Researcher: The target is bacterial 3-deoxy-manno-octulosonate cytidylyltransferase: MKTVAIIQARMNSERLPGKTLFQISGRPVLQYIIDRLIHCDGIAEIVVATSVMAENDAVDFYCIERKIACHRGPEEDVAKRFIEVLEKYGYESFVRVNGDSPLIDQRLISKGIKIFFNKNYDLVTNVFPRTYPKGQSVEVIKAESFKAAYSKMEEKDDKEHITRYFYSHSNEYEIFNFESGNYYGDIQLSVDTPRDMRVFENIIKKMDRSHWEYSYEDILRIYQNMTE

The starting nanobody, numbered sequentially, is: EVKLVESGGGLVQPGGSLRLSCAASGFTFRYTLMGWYRQTPGKQRDLVADINRFGRTDYGDSVKGRFTISRDNTKNTVYLQMNSLKPEDTAVYYCAASENGVADYDYWGQGTQVTVSS

A model of the two together, with the target as the first chain:
């Protein structure tokens, strides 16, 4: 059984252009995501999915230098980029990883993968509803179900937000949601704005071990001590 | 403490074979990118081969088809099988490791000499 982690990443962000390769403590935002996925049990590969637009040549170059698989596809059809990765490698399932989540806890991804293979789900998620902090989203998707859903996606928003079709048709799919036990959904650990980037940097500066050794709960403790 | 200990170097005739080993300790081996580099006096270290946690390999152009990198996660060891050796393969061979799994190596071994000469 093979699961691929696919990182959705682009340099052309409206709120924070260039954030994908912006460096925090000598390391690009994208590399923090890769670092955590490298330490994720249950995945067979990491692929960075970006667009063919010239702004993303730097992402492709970065991946080549670091020997991380990079796929380039249509700018507007994000779902098509995922389809192309799945067709190229023949994976049974994939994990959608957002390029704005440099503190993603790989242990949550592994949990989602384990749940996915224990039963015949179309989608295992932790955002339907969200109880984990923003930036800790896990979505494990059956490749065959995604390919079939893609053929039915007519709305631009379905193609851009690739799991929207599943949630808006949730009575047609086997969807499992796992929860944190306490509500943390208002906490922002994803990086969308310059303020978010500064929060991210301050969290990293408090770490005295490799950042991937810190769970989302460890990160919450650091975050809460900063915001008292 | 991280340690990378190379072995298996030596003197071999052109057309011969050697197998290098690198025993690793002090980090979680199964996640790492492992690599072999070589250096001749007065030159930069050149990539020979690397292998990531997923088993994907990359080779320097001059060794493709002749050298094979492999890893054994149960023994925390990476290997380089070198076949059809040429005099230009003469170098010090270094084992390297990257904890974050990408080609930005954190740790280097002391090196082992390979000499291809008649």
């Amino acid at each position: 059984m093979k699961t691929v982690a696919i990182i959705q990443a682009r340099m052309n962000s409206e709120r924070l252009p260039g954030k994908t390769l912006f460096q925090i403590s000598g390391r690009p935002v994208l590399q923090y995501i890769i670092d955590r996925l490298i330490h994720c049990d249950g995945i067979a590969e990491i692929v960075v999915a970006t667009s063919v637009m010239a702004e993303n040549d730097a992402v492709d170059f970065y991946c080549i230098e670091r020997k991380i698989a990079c796929h380039r596809g249509p700018e507007e059809d994000v779902a098509k980029r995922f389809i192309e990765v799945l067709e190229k490698y023949g994976y049974e399932s994939f994990v959608r990883v957002n390029g704005d989540s440099p503190l993603i806890d790989q242990r949550l991804i592994s949990k989602g993968i384990k749940i996915f293979f224990n039963k015949n789900y179309d989608l295992v998620t932790n955002v339907f509803p969200r109880t984990y902090p923003k930036g800790q989203s896990v979505e494990v998707i059956k490749a065959e179900s995604f390919k079939a859903a893609y053929s039915k996606m007519e709305e631009k928003d379905d193609k851009e937000h690739i799991t929207r079709y599943f949630y808006s048709h949730s009575n047609e799919y086997e969807i499992f949601n796992f929860e944190s036990g306490n509500y943390y959904g208002d906490i922002q650990l994803s990086v969308d704005t310059p303020r978010d980037m500064r929060v991210f940097e301050n969290i990293i500066k408090k770490m005295d071990r490799s950042h991937w050794e810190y769970s989302y709960e460890d990160i919450l403790r650091i975050y809460q001590n900063m915001t008292e | 403490e991280v340690k990378l200990v190379e072995s298996g170097g030596g003197l071999v005739q052109p057309g011969g074979s050697l197998r290098l080993s690198c025993a690793a300790s002090g980090f979680t081996f199964r996640y790492t990118l492992m690599g072999w580099y070589r250096q001749t006096p007065g030159k930069q270290r050149d990539l020979v081969a690397d292998i990531n946690r997923f088993g994907r390999t990359d080779y320097g152009d001059s060794v493709k088809g002749r050298f094979t990198i492999s890893r054994d996660n149960t023994k925390n060891t990476v290997y380089l099988q070198m076949n059809s050796l040429k005099p230009e393969d003469t170098a010090v061979y270094y084992c390297a490791a990257s904890e974050n799994g990408v080609a930005d190596y954190d740790y280097w071994g002391q090196g082992t000499q390979v000499t291809v000469s008649s």

Modeller: All structures and outcomes here are computed predictions, untested by experiment.

Researcher: The first candidate makes the nanobody swaps Tyr31→Gln and Asp50→Tyr. Tyr31 touches target Ile38 and His39 and hydrogen-bonds to Asp41, while Asp50 forms a salt bridge with target Lys67. What happens?

Modeller: Predicted binding is greatly reduced, so the starting design stays. No reliable pose emerges, and losing either set of contacts could be responsible.

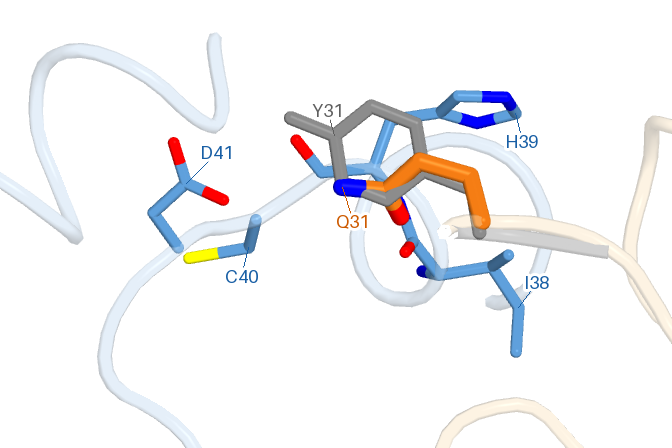
Tyr31→Gln is overlaid on the earlier pose, with the old side chain gray, the new one orange, and target residues, including His39 and Asp41, blue. In every panel, a dashed line is a polar contact in that particular model; the description keeps to bonds found in a majority of the models.

Researcher: What about Arg30→Lys and Ala103→Met? Arg30 pairs with target Asp41, and Ala103 grazes target Lys67.

Modeller: This is superior by the score and becomes the best design so far. Lys30 keeps the salt bridge, Met103 brushes target Glu65 and Lys67, and binder Asp50 stops packing against Lys67. These contacts don't explain the gain.

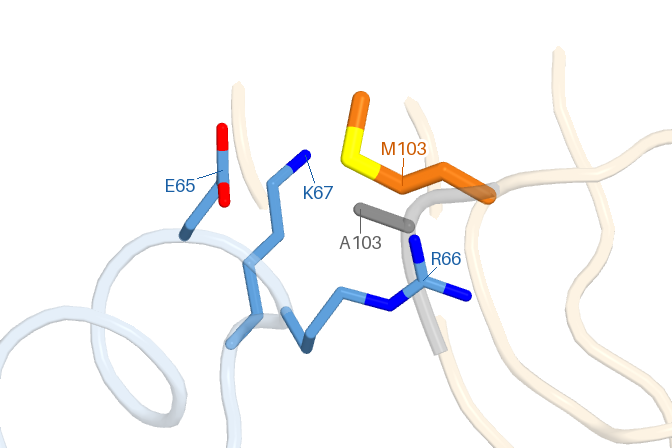
Ala103→Met is shown beside target Glu65, Arg66 and Lys67.

Researcher: Next are Asn100→Arg and Val102→Gln. Asn100 rests against target Trp212, while Val102 skims target Gln31, Ile38 and Arg66.

Modeller: Computed binding goes up, and both swaps carry forward. Arg100 keeps the Trp212 contact and adds a salt bridge to target Asp35. Gln102 hydrogen-bonds to target Gln31 and the Arg66 backbone, and packs against Ile38 and Ile68. Together, these gains probably outweigh Arg100's closeness to the target's positive Arg27 and Arg66, and binder Tyr31's lost packing against Ile38.

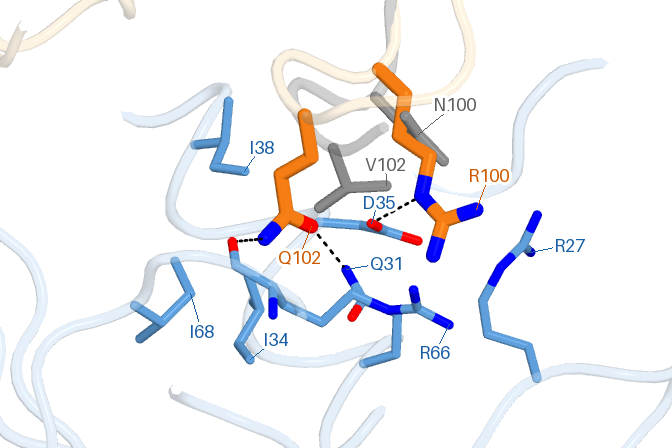
Asn100→Arg and Val102→Gln appear with target Gln31, Asp35 and Arg66.

Researcher: And Tyr31→Phe with Gln102→Tyr? Both old residues make hydrogen bonds, Tyr31 to target Asp41 and Gln102 to target Gln31 and Arg66.

Modeller: The pair is expected to hurt and is dropped. Phe31 keeps its packing but lacks the hydroxyl for bonding to Asp41. Tyr102 still bonds to Gln31 but loses target Ile38 and Ile68, and binder Arg100 loses its salt bridge. Either swap could be at fault.

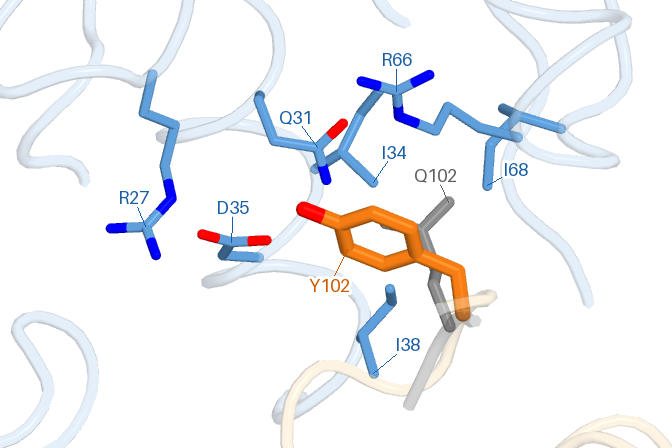
Gln102→Tyr is drawn among target Gln31, Ile38 and Arg66.

Researcher: How do Arg100→Ser and Gln102→Thr fare? Arg100 pairs with target Asp35, and Gln102 spans target Gln31 and Arg66.

Modeller: The candidate is inferior by the score. Ser100 retains only target Trp212, Thr102 hardly reaches Gln31 and Arg66, and binder Met103 loses its packing against Arg66. The shorter side chains probably lack the necessary reach.

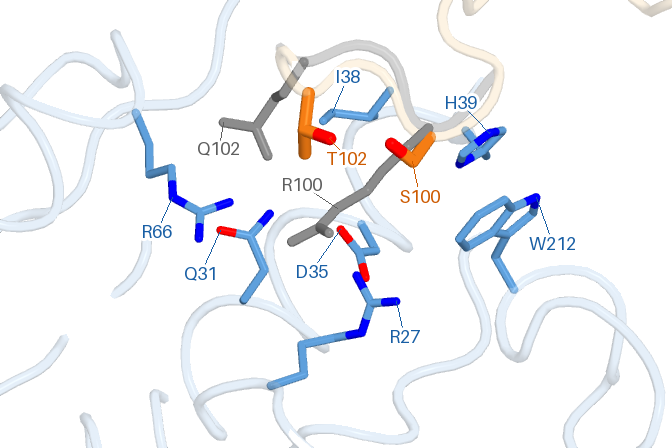
Arg100→Ser and Gln102→Thr appear with target Asp35, Arg66 and Trp212.

Researcher: Consider Arg56→Leu and Glu99→Tyr. Arg56 forms a salt bridge with target Glu45, and Glu99's backbone bonds to target His39.

Modeller: Computed binding goes down sharply, leaving no dependable pose. Leucine cannot pair with Glu45, which may matter, though a bulky Tyr99 could also interfere.

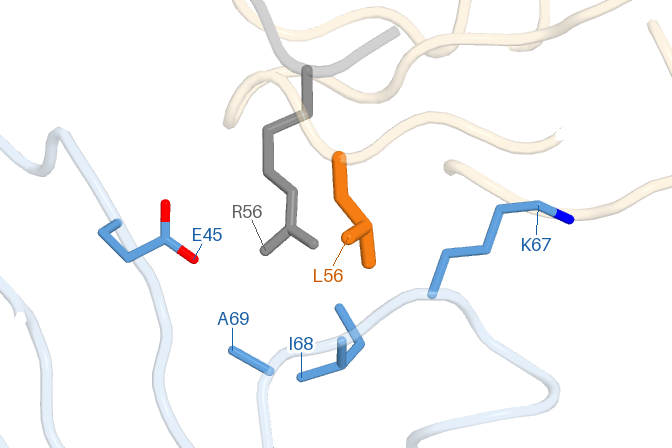
Arg56→Leu is shown near target Glu45 and Lys67.

Researcher: What of Arg53→Gly with Arg56→Tyr? Arg53 hydrogen-bonds to the backbone of target Ile38 and Cys40, while Arg56 pairs with target Glu45.

Modeller: By the model, this is far less likely to bind. Its placement is uncertain, but removing both arginines plausibly strips the CDR2 loop of polar anchors.

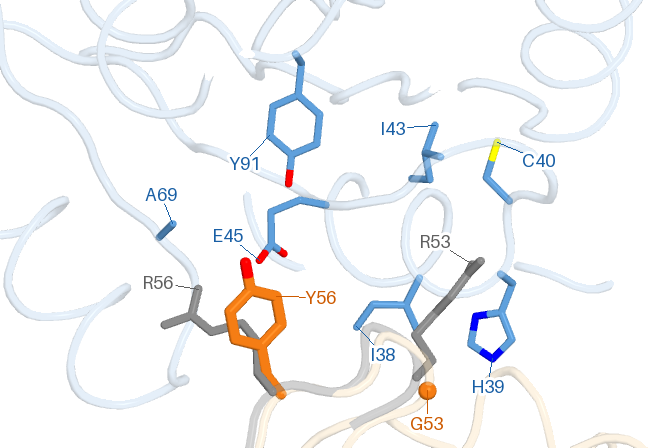
Arg53→Gly and Arg56→Tyr are overlaid on the earlier pose beside target Ile38, Cys40 and Glu45.

Researcher: Then come Glu99→Leu and Gln102→Trp. Glu99 bonds to target His39, and Gln102 lies against target Ile38 and Ile68.

Modeller: Predicted binding is much reduced. Leu99 preserves the backbone bond. Trp102 contacts target Gln31 and Arg66 and bonds to Asp35, but the isoleucine packing and binder Arg100's salt bridge disappear. Tryptophan may be too bulky here, although its effect isn't isolated.

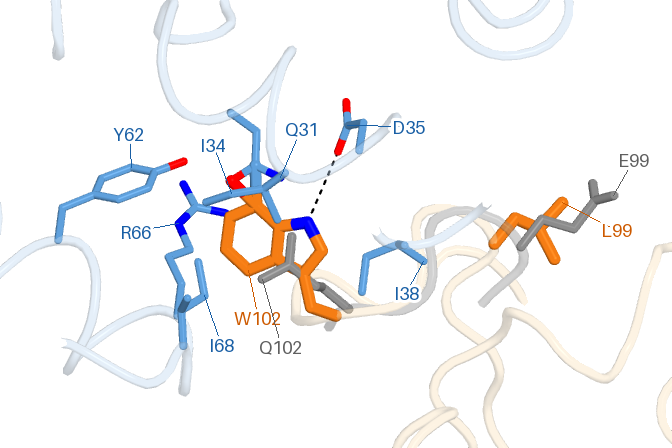
Gln102→Trp and Glu99→Leu appear with target Gln31, Asp35 and Arg66.

Researcher: And Tyr31→His with Phe54→Val? Tyr31 contacts target His39 and Asp41, while Phe54 covers target Ile43, Ala44, Glu45 and Ile46.

Modeller: These swaps are expected to hurt badly, and the model finds no convincing pose. Smaller side chains probably cover less of both patches.

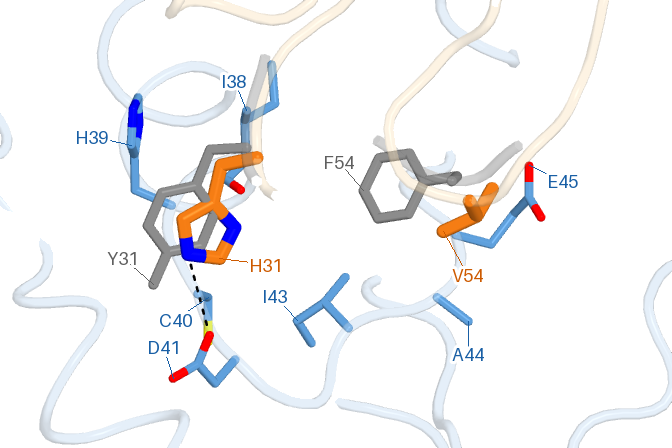
Tyr31→His and Phe54→Val are drawn with target His39, Asp41 and Ile43.

Researcher: Suppose Phe54→Val comes with Arg100→Tyr. Phe54 lies along target residues 43 to 46, and Arg100 touches target Asp35 and Trp212.

Modeller: By the score, that is far inferior. No pose is trustworthy, but losing both an aromatic surface and a charge pair is a plausible cause.

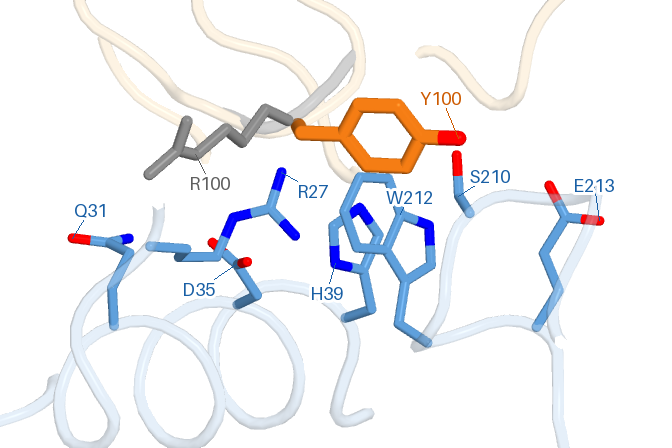
Arg100→Tyr is overlaid on the earlier pose near target Asp35 and Trp212.

Researcher: What about Tyr31→Phe with Gln102→Thr? Tyr31 bonds to target Asp41, and Gln102 to target Gln31 and Arg66.

Modeller: Computed binding goes down steeply. Phe31 touches target His39, Cys40 and Asp41 without the hydrogen bond, and Thr102 makes only glancing contact. Binder Arg53 gains a bond to the target's Leu37 backbone, but binder Arg100 loses its salt bridge and Met103 its packing. Both Phe31 candidates lose ground, suggesting that the hydroxyl matters.

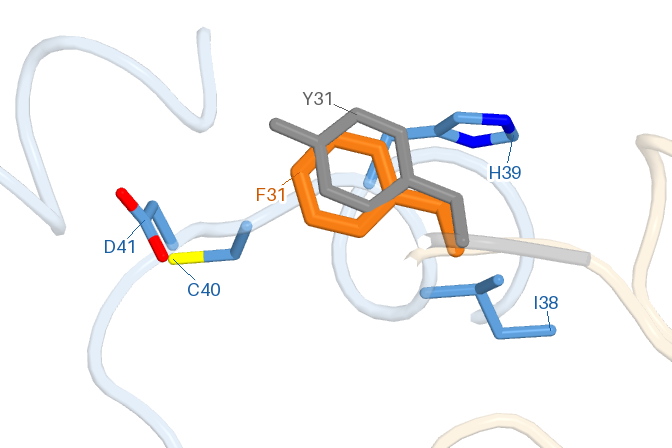
Tyr31→Phe is shown beside target His39, Cys40 and Asp41.

Researcher: Now take Thr32→Ala and Gln102→Tyr, still on the third candidate. Thr32 has no lasting target contact, while Gln102 touches target Gln31, Ile38, Arg66 and Ile68.

Modeller: Predicted binding is improved, making this the best design so far. Ala32 also lacks a steady contact. Tyr102 nestles among target Ile34, Asp35, Ile38, Arg66 and Ile68, hydrogen-bonding to Asp35 and the Gln31 backbone. Its ring and hydroxyl seem suited to this partly hydrophobic, partly polar site. Yet Tyr102 fares worse alongside Phe31, so keeping Tyr31, adding Ala32, or both may matter.

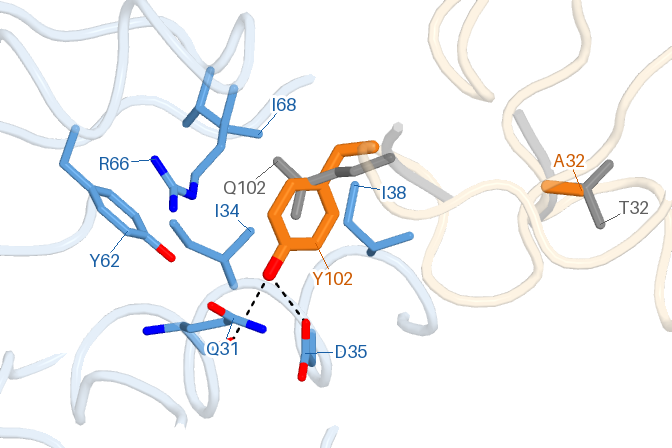
Gln102→Tyr and Thr32→Ala appear with target Ile34, Asp35, Ile38 and Ile68.

Researcher: How about Phe54→Leu and Glu99→Gln? Phe54 covers target residues 43 to 46, and Glu99's backbone bonds to target His39.

Modeller: The model makes this much less likely to bind, with no settled pose. Leucine may be a poor substitute for a flat ring, though losing Glu99's charge could contribute.

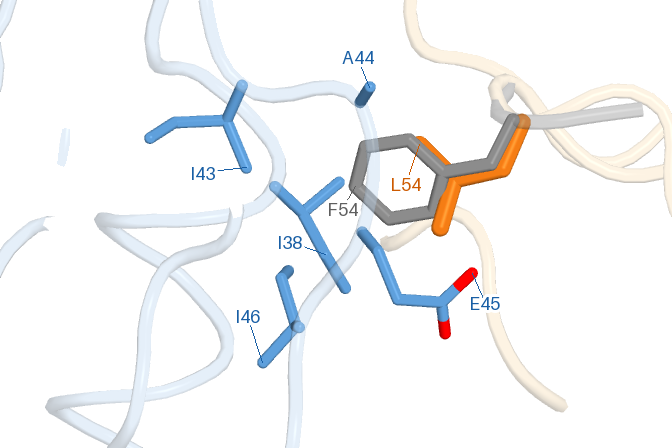
Phe54→Leu is drawn against target Ile43, Ala44, Glu45 and Ile46.

Researcher: And Arg100→Gly with Met103→Ala? Arg100 engages target Asp35 and Trp212, while Met103 leans on target Arg66.

Modeller: Predicted binding is strongly reduced. Gly100 only brushes the target, Ala103 has no stable contact, and binder Tyr102 loses all three target isoleucines, although binder Arg56 gains packing against target Glu45. The longer side chains may help hold the CDR3 loop in place.

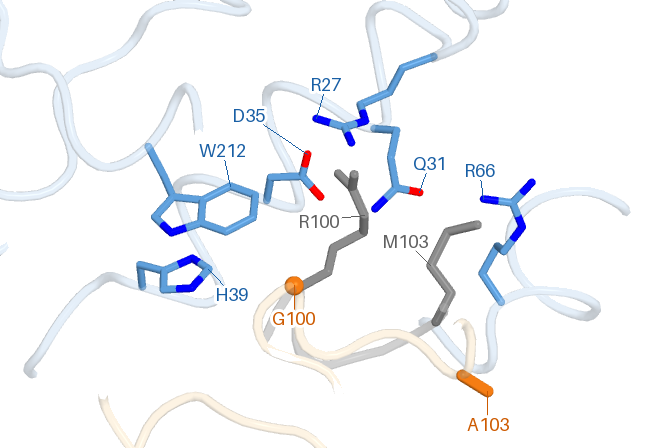
Arg100→Gly and Met103→Ala appear with target Asp35, Arg66 and Trp212.

Researcher: Which design is best overall?

Modeller: The twelfth candidate, carrying Arg30→Lys, Thr32→Ala, Asn100→Arg, Val102→Tyr and Ala103→Met, is far superior to the start by the score and has a confidently predicted interface: EVKLVESGGGLVQPGGSLRLSCAASGFTFKYALMGWYRQTPGKQRDLVADINRFGRTDYGDSVKGRFTISRDNTKNTVYLQMNSLKPEDTAVYYCAASERGYMDYDYWGQGTQVTVSS

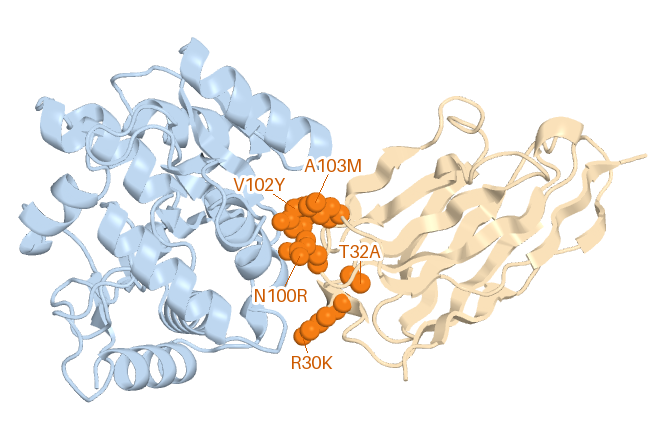
The final complex shows the target in pale blue and the binder in pale orange, with changed side chains as orange spheres.

Researcher: What does this target want from a binder?

Modeller: In CDR3, the predictions favor Arg100 pairing with target Asp35, Tyr102 against the target's isoleucines, Met103 against target Arg66, and a backbone bond from position 99 to target His39. In CDR1, they favor a positive residue at 30 and tyrosine at 31, both engaging target Asp41. In CDR2, they favor keeping Arg53 for the target's backbone, aromatic Phe54 for packing, and Arg56 and Asp58 opposite target Glu45 and Lys67.

They disfavor shrinking positions 54 or 100, removing the CDR2 arginines, replacing Tyr31, and placing threonine or tryptophan at 102. Because every candidate carries two swaps, each single-position preference remains an inference.